Client: A histidine on one of the target's loops lies against my nanobody's framework and CDR2. The target is a bacterial NUDIX domain-containing protein.

Target sequence: MIATKACPIVLHSRHGIVHILAFKHPAAGHQLVKGTIEHGESSPEAAIRELCEESGICDAHVVSDLGLWNASYQEQIWSFQLCESGAELPDEWTFETSDDGGHTFAFYWHPLQRDLPEQCHPLFQSALREVRVRIGALTRPA

Starting nanobody: QVQLVESGGGLVQPGRSLRLSCAASGYTLRLALVAWYRQAPGKQRELVASILGSSDIEYADSVKGRFTISRDNGKNTVYLQMNSLKPEDTAVYYCNVPLKNYWGQGTQVTVSS

Co-folded model of the target and the binder:
């Protein structure tokens, strides 16, 4: 499989519970950050770029490649990239993006073990469930 | 196959220090959320500290400034440095990986004058 989309994953702990970075699109509902991998760009590079462009987190780096996922949607193959920010992030924030003529995305931390709230395209519910499995399966060296 | 083993507990006088260790086998702690919980007799288990990744750290208010959680990925081990111990810190301390619900057997800490 060849990746077509990069999906940066950022985790945060709140009271002993793992959370994942998510946002609400004003029209499309709840999502994870994702974007198209450009020609000549690696999946880690695309993940970092999309995280900065979509959320304003521009100091992150990839700490683990969580692998490829066939989304079974519009021939999309997602590359999940686990990232860490260099700075402490707020509990919530908004970010204005120029994508699709400009939108204000509302970022928040979502409990990893729960499905995203209603007004969520099935693509992102499926993506979250896949990330949940992959985070839970981070394995030891033999 | 997965095992979390706590060590470093004991009986100490108030004001002294202890360092707890949680060593894992069968599971890599480097990117996991790892937490220390404690349970005193007759009380509910409470979160003491947690570490996620390299720097996402949280402490209970009752231990802030006295306890420090850290990770040594080369030894696949998470530590809890407990300074300025008080009698109210007396409890069994447990290492936990919340996402997988893995728990150690616990190590007793007793702070007694």
């Amino acid at each position: 499989m060849i990746a077509t989309k990069a999906c940066p994953i950022v985790l945060h702990s709140r009271h002993g519970i793992v959370h994942i970075l998510a946002f609400k699109h004003p029209a499309a509902g709840h999502q994870l950050v994702k974007g198209t991998i450009e020609h000549g760009e690696s999946s880690p590079e695309a993940a970092i770029r999309e995280l900065c462009e979509e959320s304003g987190i521009c100091d992150a780096h990839v700490v683990s490649d969580l692998g490829l996922w066939n989304a079974s949607y519009q021939e999309q193959i997602w590359s999940f990239q686990l990232c860490e920010s260099g700075a402490e992030l707020p509990d919530e924030w908004t970010f204005e993006t120029s994508d699709d003529g400009g939108h204000t995305f509302a970022f928040y931390w979502h409990p990893l073990q729960r499905d995203l709230p209603e007004q969520c395209h099935p693509l992102f519910q499926s993506a979250l469930r896949e990330v949940r499995v992959r985070i839970g399966a981070l394995t030891r060296p033999a | 196959q997965v095992q979390l083993v706590e060590s470093g507990g004991g009986l100490v006088q108030p004001g002294r220090s202890l360092r707890l260790s949680c060593a894992a086998s069968g599971y890599t702690l480097r990117l996991a959320l790892v937490a220390w919980y404690r349970q005193a007799p007759g009380k509910q288990r409470e979160l003491v500290a947690s570490i996620l990744g390299s720097s996402d750290i949280e402490y209970a208010d009752s231990v802030k400034g006295r306890f420090t959680i850290s990770r040594d990925n080369g030894k696949n081990t998470v530590y809890l440095q407990m300074n300025s111990l008080k009698p109210e810190d007396t409890a069994v301390y447990y290492c936990n990986v919340p996402l997988k619900n893995y728990w150690g057997q616990g190590t007793q800490v007793t702070v007694s004058s």

Consultant: That is the target's H15, in a loop between strands carrying L11 to R14 and I17 to V18. Nanobody positions are numbered sequentially, not by an antibody scheme. All structures and binding changes here are computed, with none measured in a lab. Each step is compared with the parent sequence, the best design up to then.

Client: What does E to Q at position 58, in CDR2, do?

Consultant: It ranks worse. The binder's E58 rests against the target's H15 and hydrogen-bonds to its backbone, whereas Q58 only grazes H12 and S13. New contacts from the binder's D56 and P98 do not compensate. Glutamine is nearly the same size, so the loop probably prefers a carboxylate, which can accept hydrogen bonds on both oxygens.

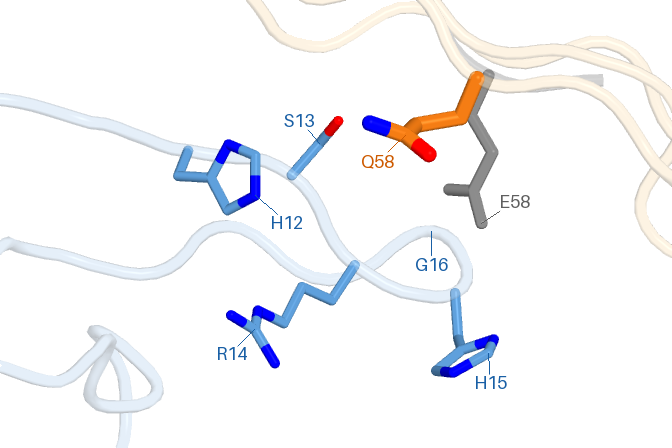
E to Q at position 58, with the old side chain gray, the new one orange and target residues H12 to G16 blue. In every panel, a dashed line is a polar contact in that particular model; only those that persist from model to model count as bonds in the text.

Client: And S to R at position 50?

Consultant: That ranks far worse. S50, in CDR2, just brushes the target's S13, and with arginine there is no reliable model of the complex. A long, charged side chain may simply have no room here.

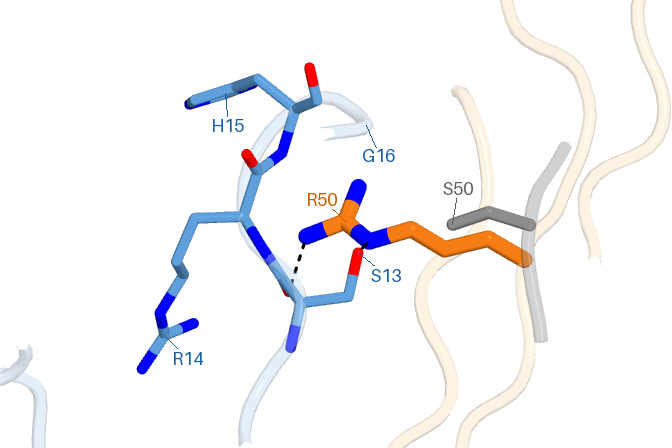
S to R at position 50, with target residues S13 to G16.

Client: How about E to S at position 58?

Consultant: It is expected to reduce affinity sharply, and the nanobody's placement becomes uncertain. Serine can hydrogen-bond, but it is uncharged and probably too short to reach the target's H15 as glutamate does.

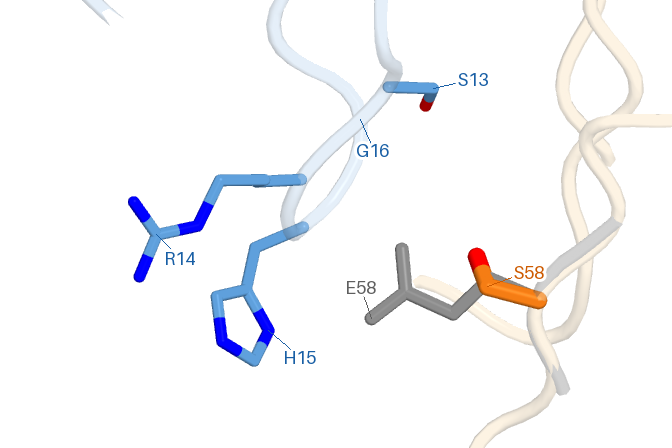
E to S at position 58, with target residues S13 to G16.

Client: In CDR3, what about L to P at position 99?

Consultant: The variant ranks worse. Leucine lies against the target's V18, L112 and Q113, while proline keeps only a faint contact with Q113. Its ring folds back onto the backbone, which likely leaves that largely hydrophobic patch uncovered.

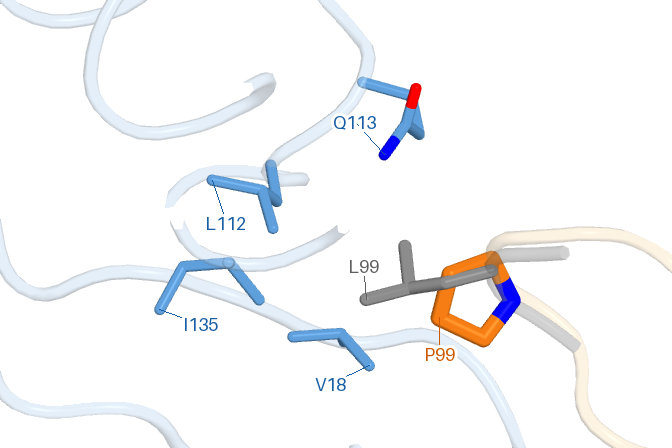
L to P at position 99, with target residues V18, L112, Q113 and I135.

Client: What happens with E to Y at position 58?

Consultant: It ranks far worse. Tyrosine hardly reaches the target's H15, and the backbone hydrogen bond disappears, although the binder's D56 gains one to S13. An aromatic ring seems a poor substitute for the carboxylate, even beside a histidine.

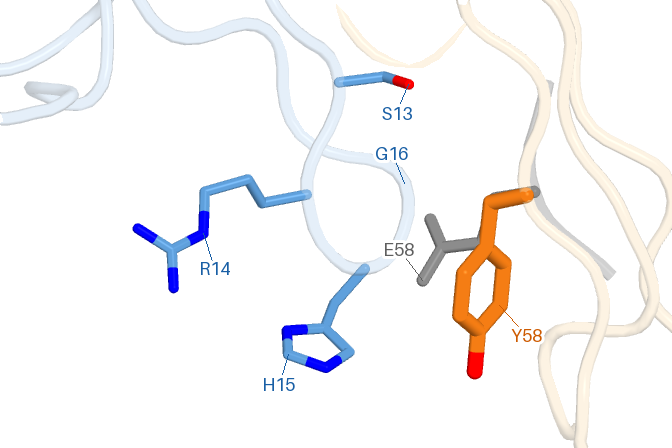
E to Y at position 58, with target residues S13 to G16.

Client: Take Y to F at position 27, S to A at position 50 and S to Y at position 55 together.

Consultant: This combination ranks better and becomes the parent sequence. In CDR1, Y27 only skims the target's G136 and L138, while F27 settles against T139 on the helix. In CDR2, A50 stays in light contact with S13, and Y55 lies against G86, where serine has no lasting contact. The binder's E58 also gains a hydrogen bond to S13, and L47 and D56 add packing. The rings plausibly cover more surface, but no single substitution can be credited.

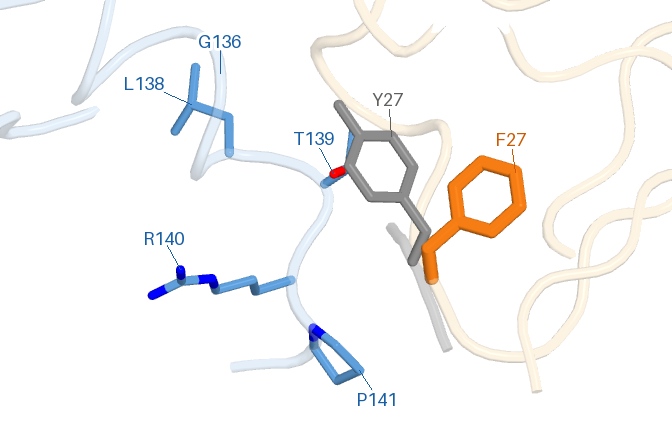
Y to F at position 27, with target residues G136 and L138 to P141.

Client: What follows from A to V at position 50?

Consultant: A large drop in predicted affinity, with no dependable binding arrangement. Alanine only brushes the target's S13, yet even valine's modest, branched bulk is poorly tolerated. Together with arginine, this suggests a tight space that needs a small residue.

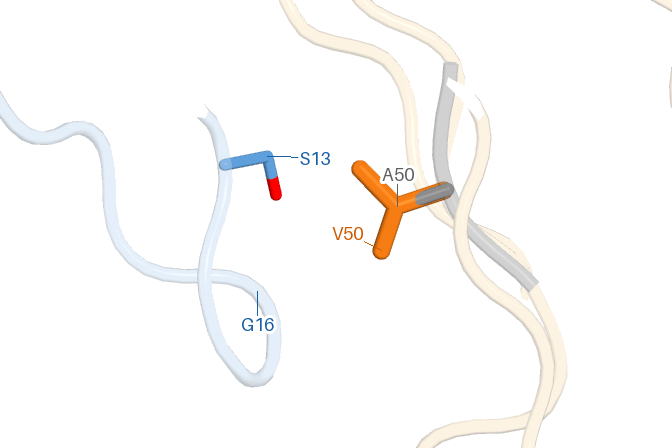
A to V at position 50, with target residues S13 and G16.

Client: Suppose we combine G to I at position 26, L to F at position 52 and L to F at position 99.

Consultant: That ranks far worse. In the parent sequence, G26 in CDR1 grazes the target's P141, L52 in CDR2 covers L11 to S13, and L99 meets V18, L112 and Q113. The variant has no trustworthy complex to compare. Each substitution adds bulk, so crowding is plausible, but its source is unresolved.

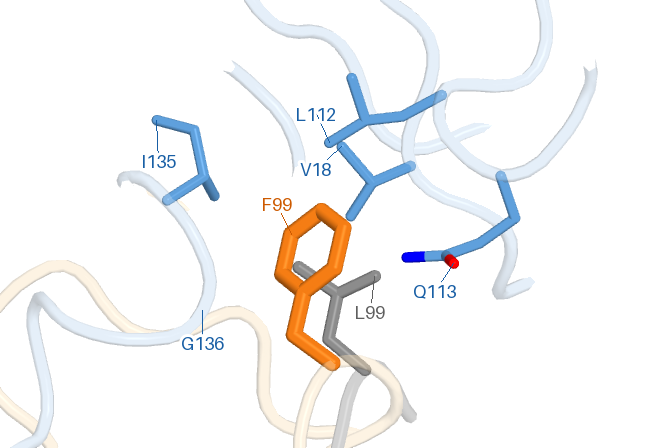
L to F at position 99, with target residues V18, L112, Q113, I135 and G136.

Client: And Y to F at position 55, D to R at position 56 and L to W at position 99?

Consultant: Together they are expected to reduce affinity greatly, and no convincing complex emerges. Y55, beside the target's G86, loses its hydroxyl, and L99 gives way to a much larger ring. D56, which hydrogen-bonds to the target's H12 and the backbone of S13, has its charge reversed. Any of these could contribute.

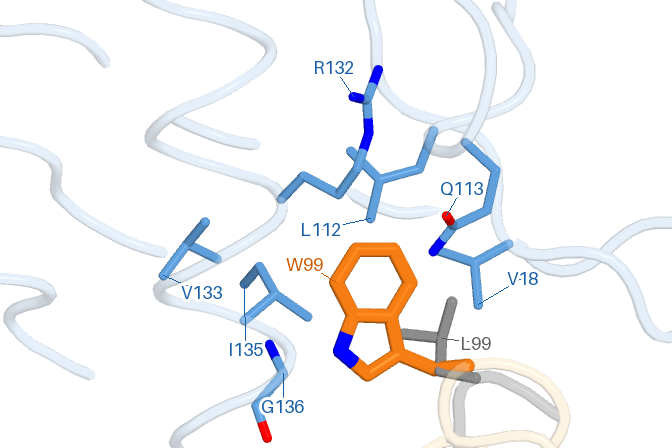
L to W at position 99, with target residues including V18, L112, Q113 and I135.

Client: What about D to V at position 56 alone?

Consultant: It ranks far worse, leaving the binding geometry unresolved. Valine is close to aspartate in size, but its side chain cannot hydrogen-bond to the target's H12 or S13. Those polar contacts probably help anchor CDR2.

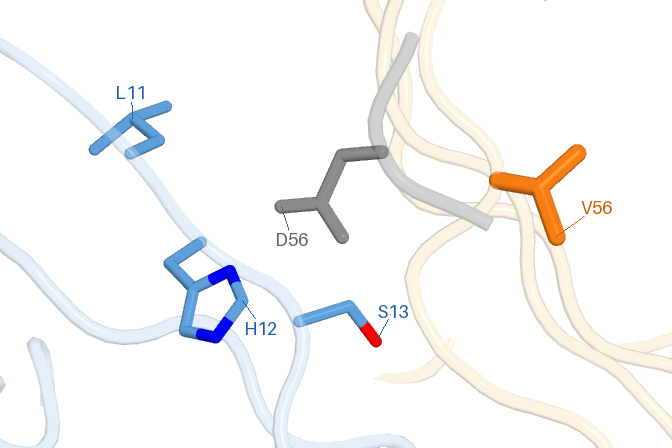
D to V at position 56, laid onto the earlier design's pose, with target residues L11, H12 and S13.

Client: How does L to Y at position 33 fare?

Consultant: Far worse in the ranking, with no reliable placement on the target. L33, in CDR1, nestles among the target's S13, G16, I17 and V18, at the base of the histidine loop. Tyrosine's rigid ring and polar tip probably do not fit where leucine does.

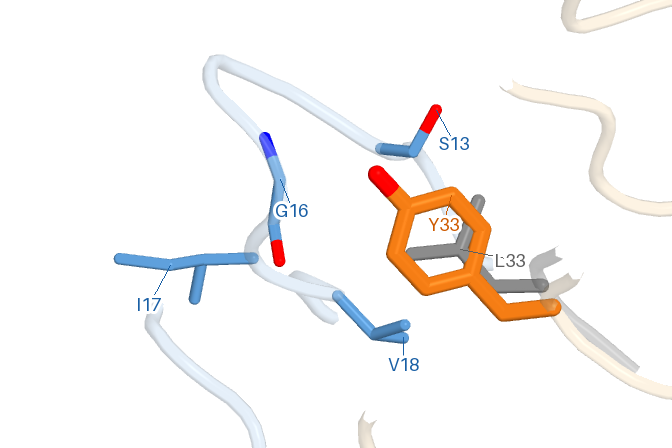
L to Y at position 33, with target residues S13, G16, I17 and V18.

Client: What does K to G at position 100 do?

Consultant: It is expected to enhance affinity, and it joins the parent sequence. In CDR3, lysine hydrogen-bonds to the backbone of the target's G136, while glycine only grazes T139. The gains lie elsewhere: the binder's Y102 now meets T139 and hydrogen-bonds to its backbone, and framework V2 contacts P141. Meanwhile, the binder's T28 lets go of T139, and L99 of Q113. Removing the side chain may let CDR3 settle differently against the helix.

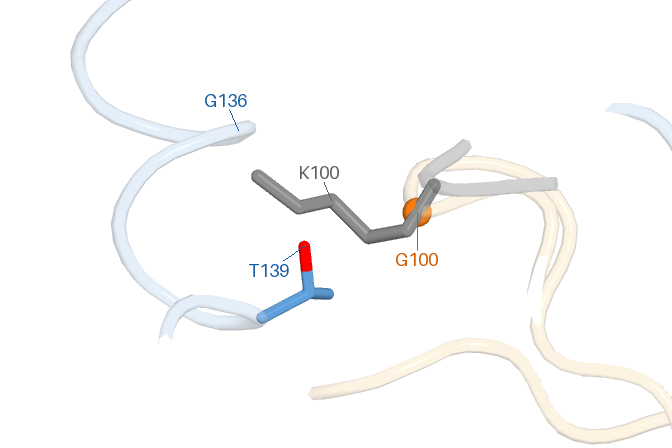
K to G at position 100, with target residues G136 and T139.

Client: And G to N at position 53?

Consultant: This ranks better and is carried forward. Glycine, in CDR2, scarcely reaches the target's E84, whereas asparagine rests against it. The binder's Y55 gains a hydrogen bond to the backbone of G86, though L99 loses contact with L112. A modest polar side chain seems to fill space beside the acidic residue.

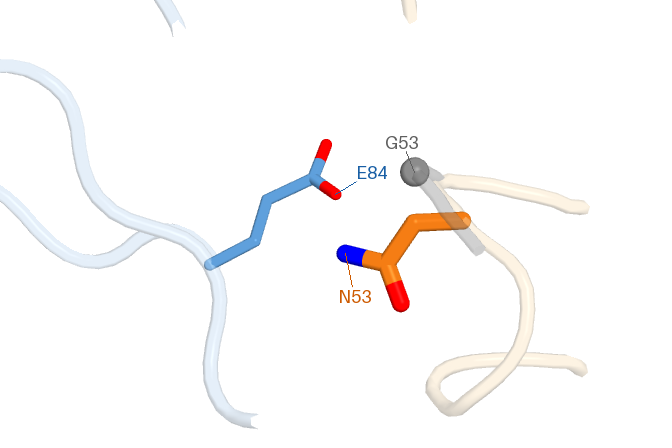
G to N at position 53, with target residue E84.

Client: What comes of D to Y at position 56?

Consultant: It ranks far worse and yields no credible complex. Tyrosine has a hydroxyl, but it sits much farther out than aspartate's oxygens. As with valine, the likely cost is the short-reach hydrogen bonding to the target's H12 and S13.

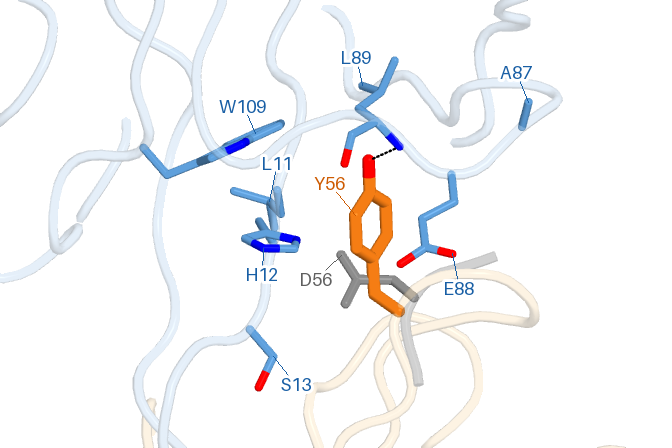
D to Y at position 56, with target residues including L11, H12, S13, A87 and E88.

Client: Consider R to K at position 30, Y to N at position 55 and E to W at position 58.

Consultant: Predicted affinity falls steeply, so the parent sequence stays. In CDR1, K30 loses arginine's faint contact with the target's V63. N55 keeps A87 but loses G86. W58 still lies against H15, but lacks glutamate's hydrogen bonds to S13 and the backbone of H15 and G16. The binder's G26 also loses its backbone bond to A142, while L99 regains L112. The earlier results make position 58 a suspect, though this step does not isolate it.

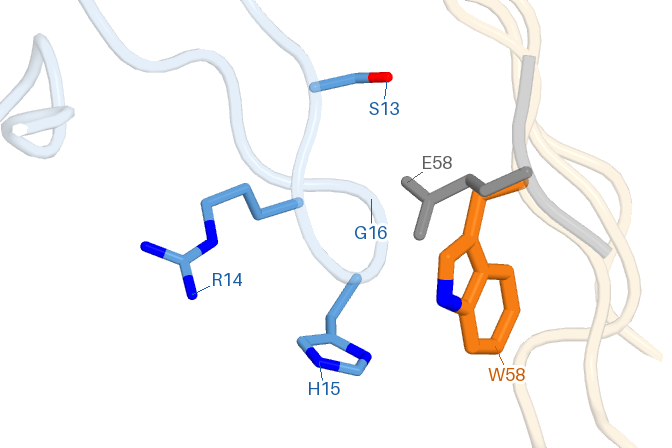
E to W at position 58, with target residues S13 to G16.

Client: Which design comes out best overall?

Consultant: The one carrying F27, A50, N53, Y55 and G100. It ranks far better than the start, and its interface is predicted with confidence.

Final nanobody: QVQLVESGGGLVQPGRSLRLSCAASGFTLRLALVAWYRQAPGKQRELVAAILNSYDIEYADSVKGRFTISRDNGKNTVYLQMNSLKPEDTAVYYCNVPLGNYWGQGTQVTVSS

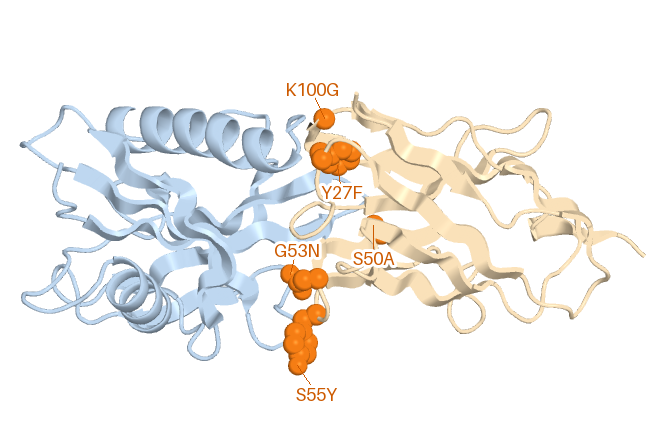
The final complex, with the target pale blue, the binder pale orange and side chains that differ from the start as orange spheres.

Client: So what does this target want from a binder?

Consultant: The predictions favor carboxylates at binder positions 56 and 58, hydrogen-bonding along the target's H12 to G16: aspartate at 56 and glutamate at 58. Leucines supply the surrounding packing, with L33 and L99 against the target's V18, L52 against L11 and H12, L47 against H15 and G16, and L31 against V63 and L138. Of these, only 33 and 99 are changed singly.

At the edges, they favor asparagine at 53 beside the target's E84, and glycine at 100, with Y102 reaching T139. Aromatic rings at 27 and 55 meet T139 and G86, although their benefit appears only in combination. Position 50 seems to need something as small as alanine or serine. The changes to avoid are replacing either carboxylate, enlarging 50, and putting tyrosine at 33 or proline at 99.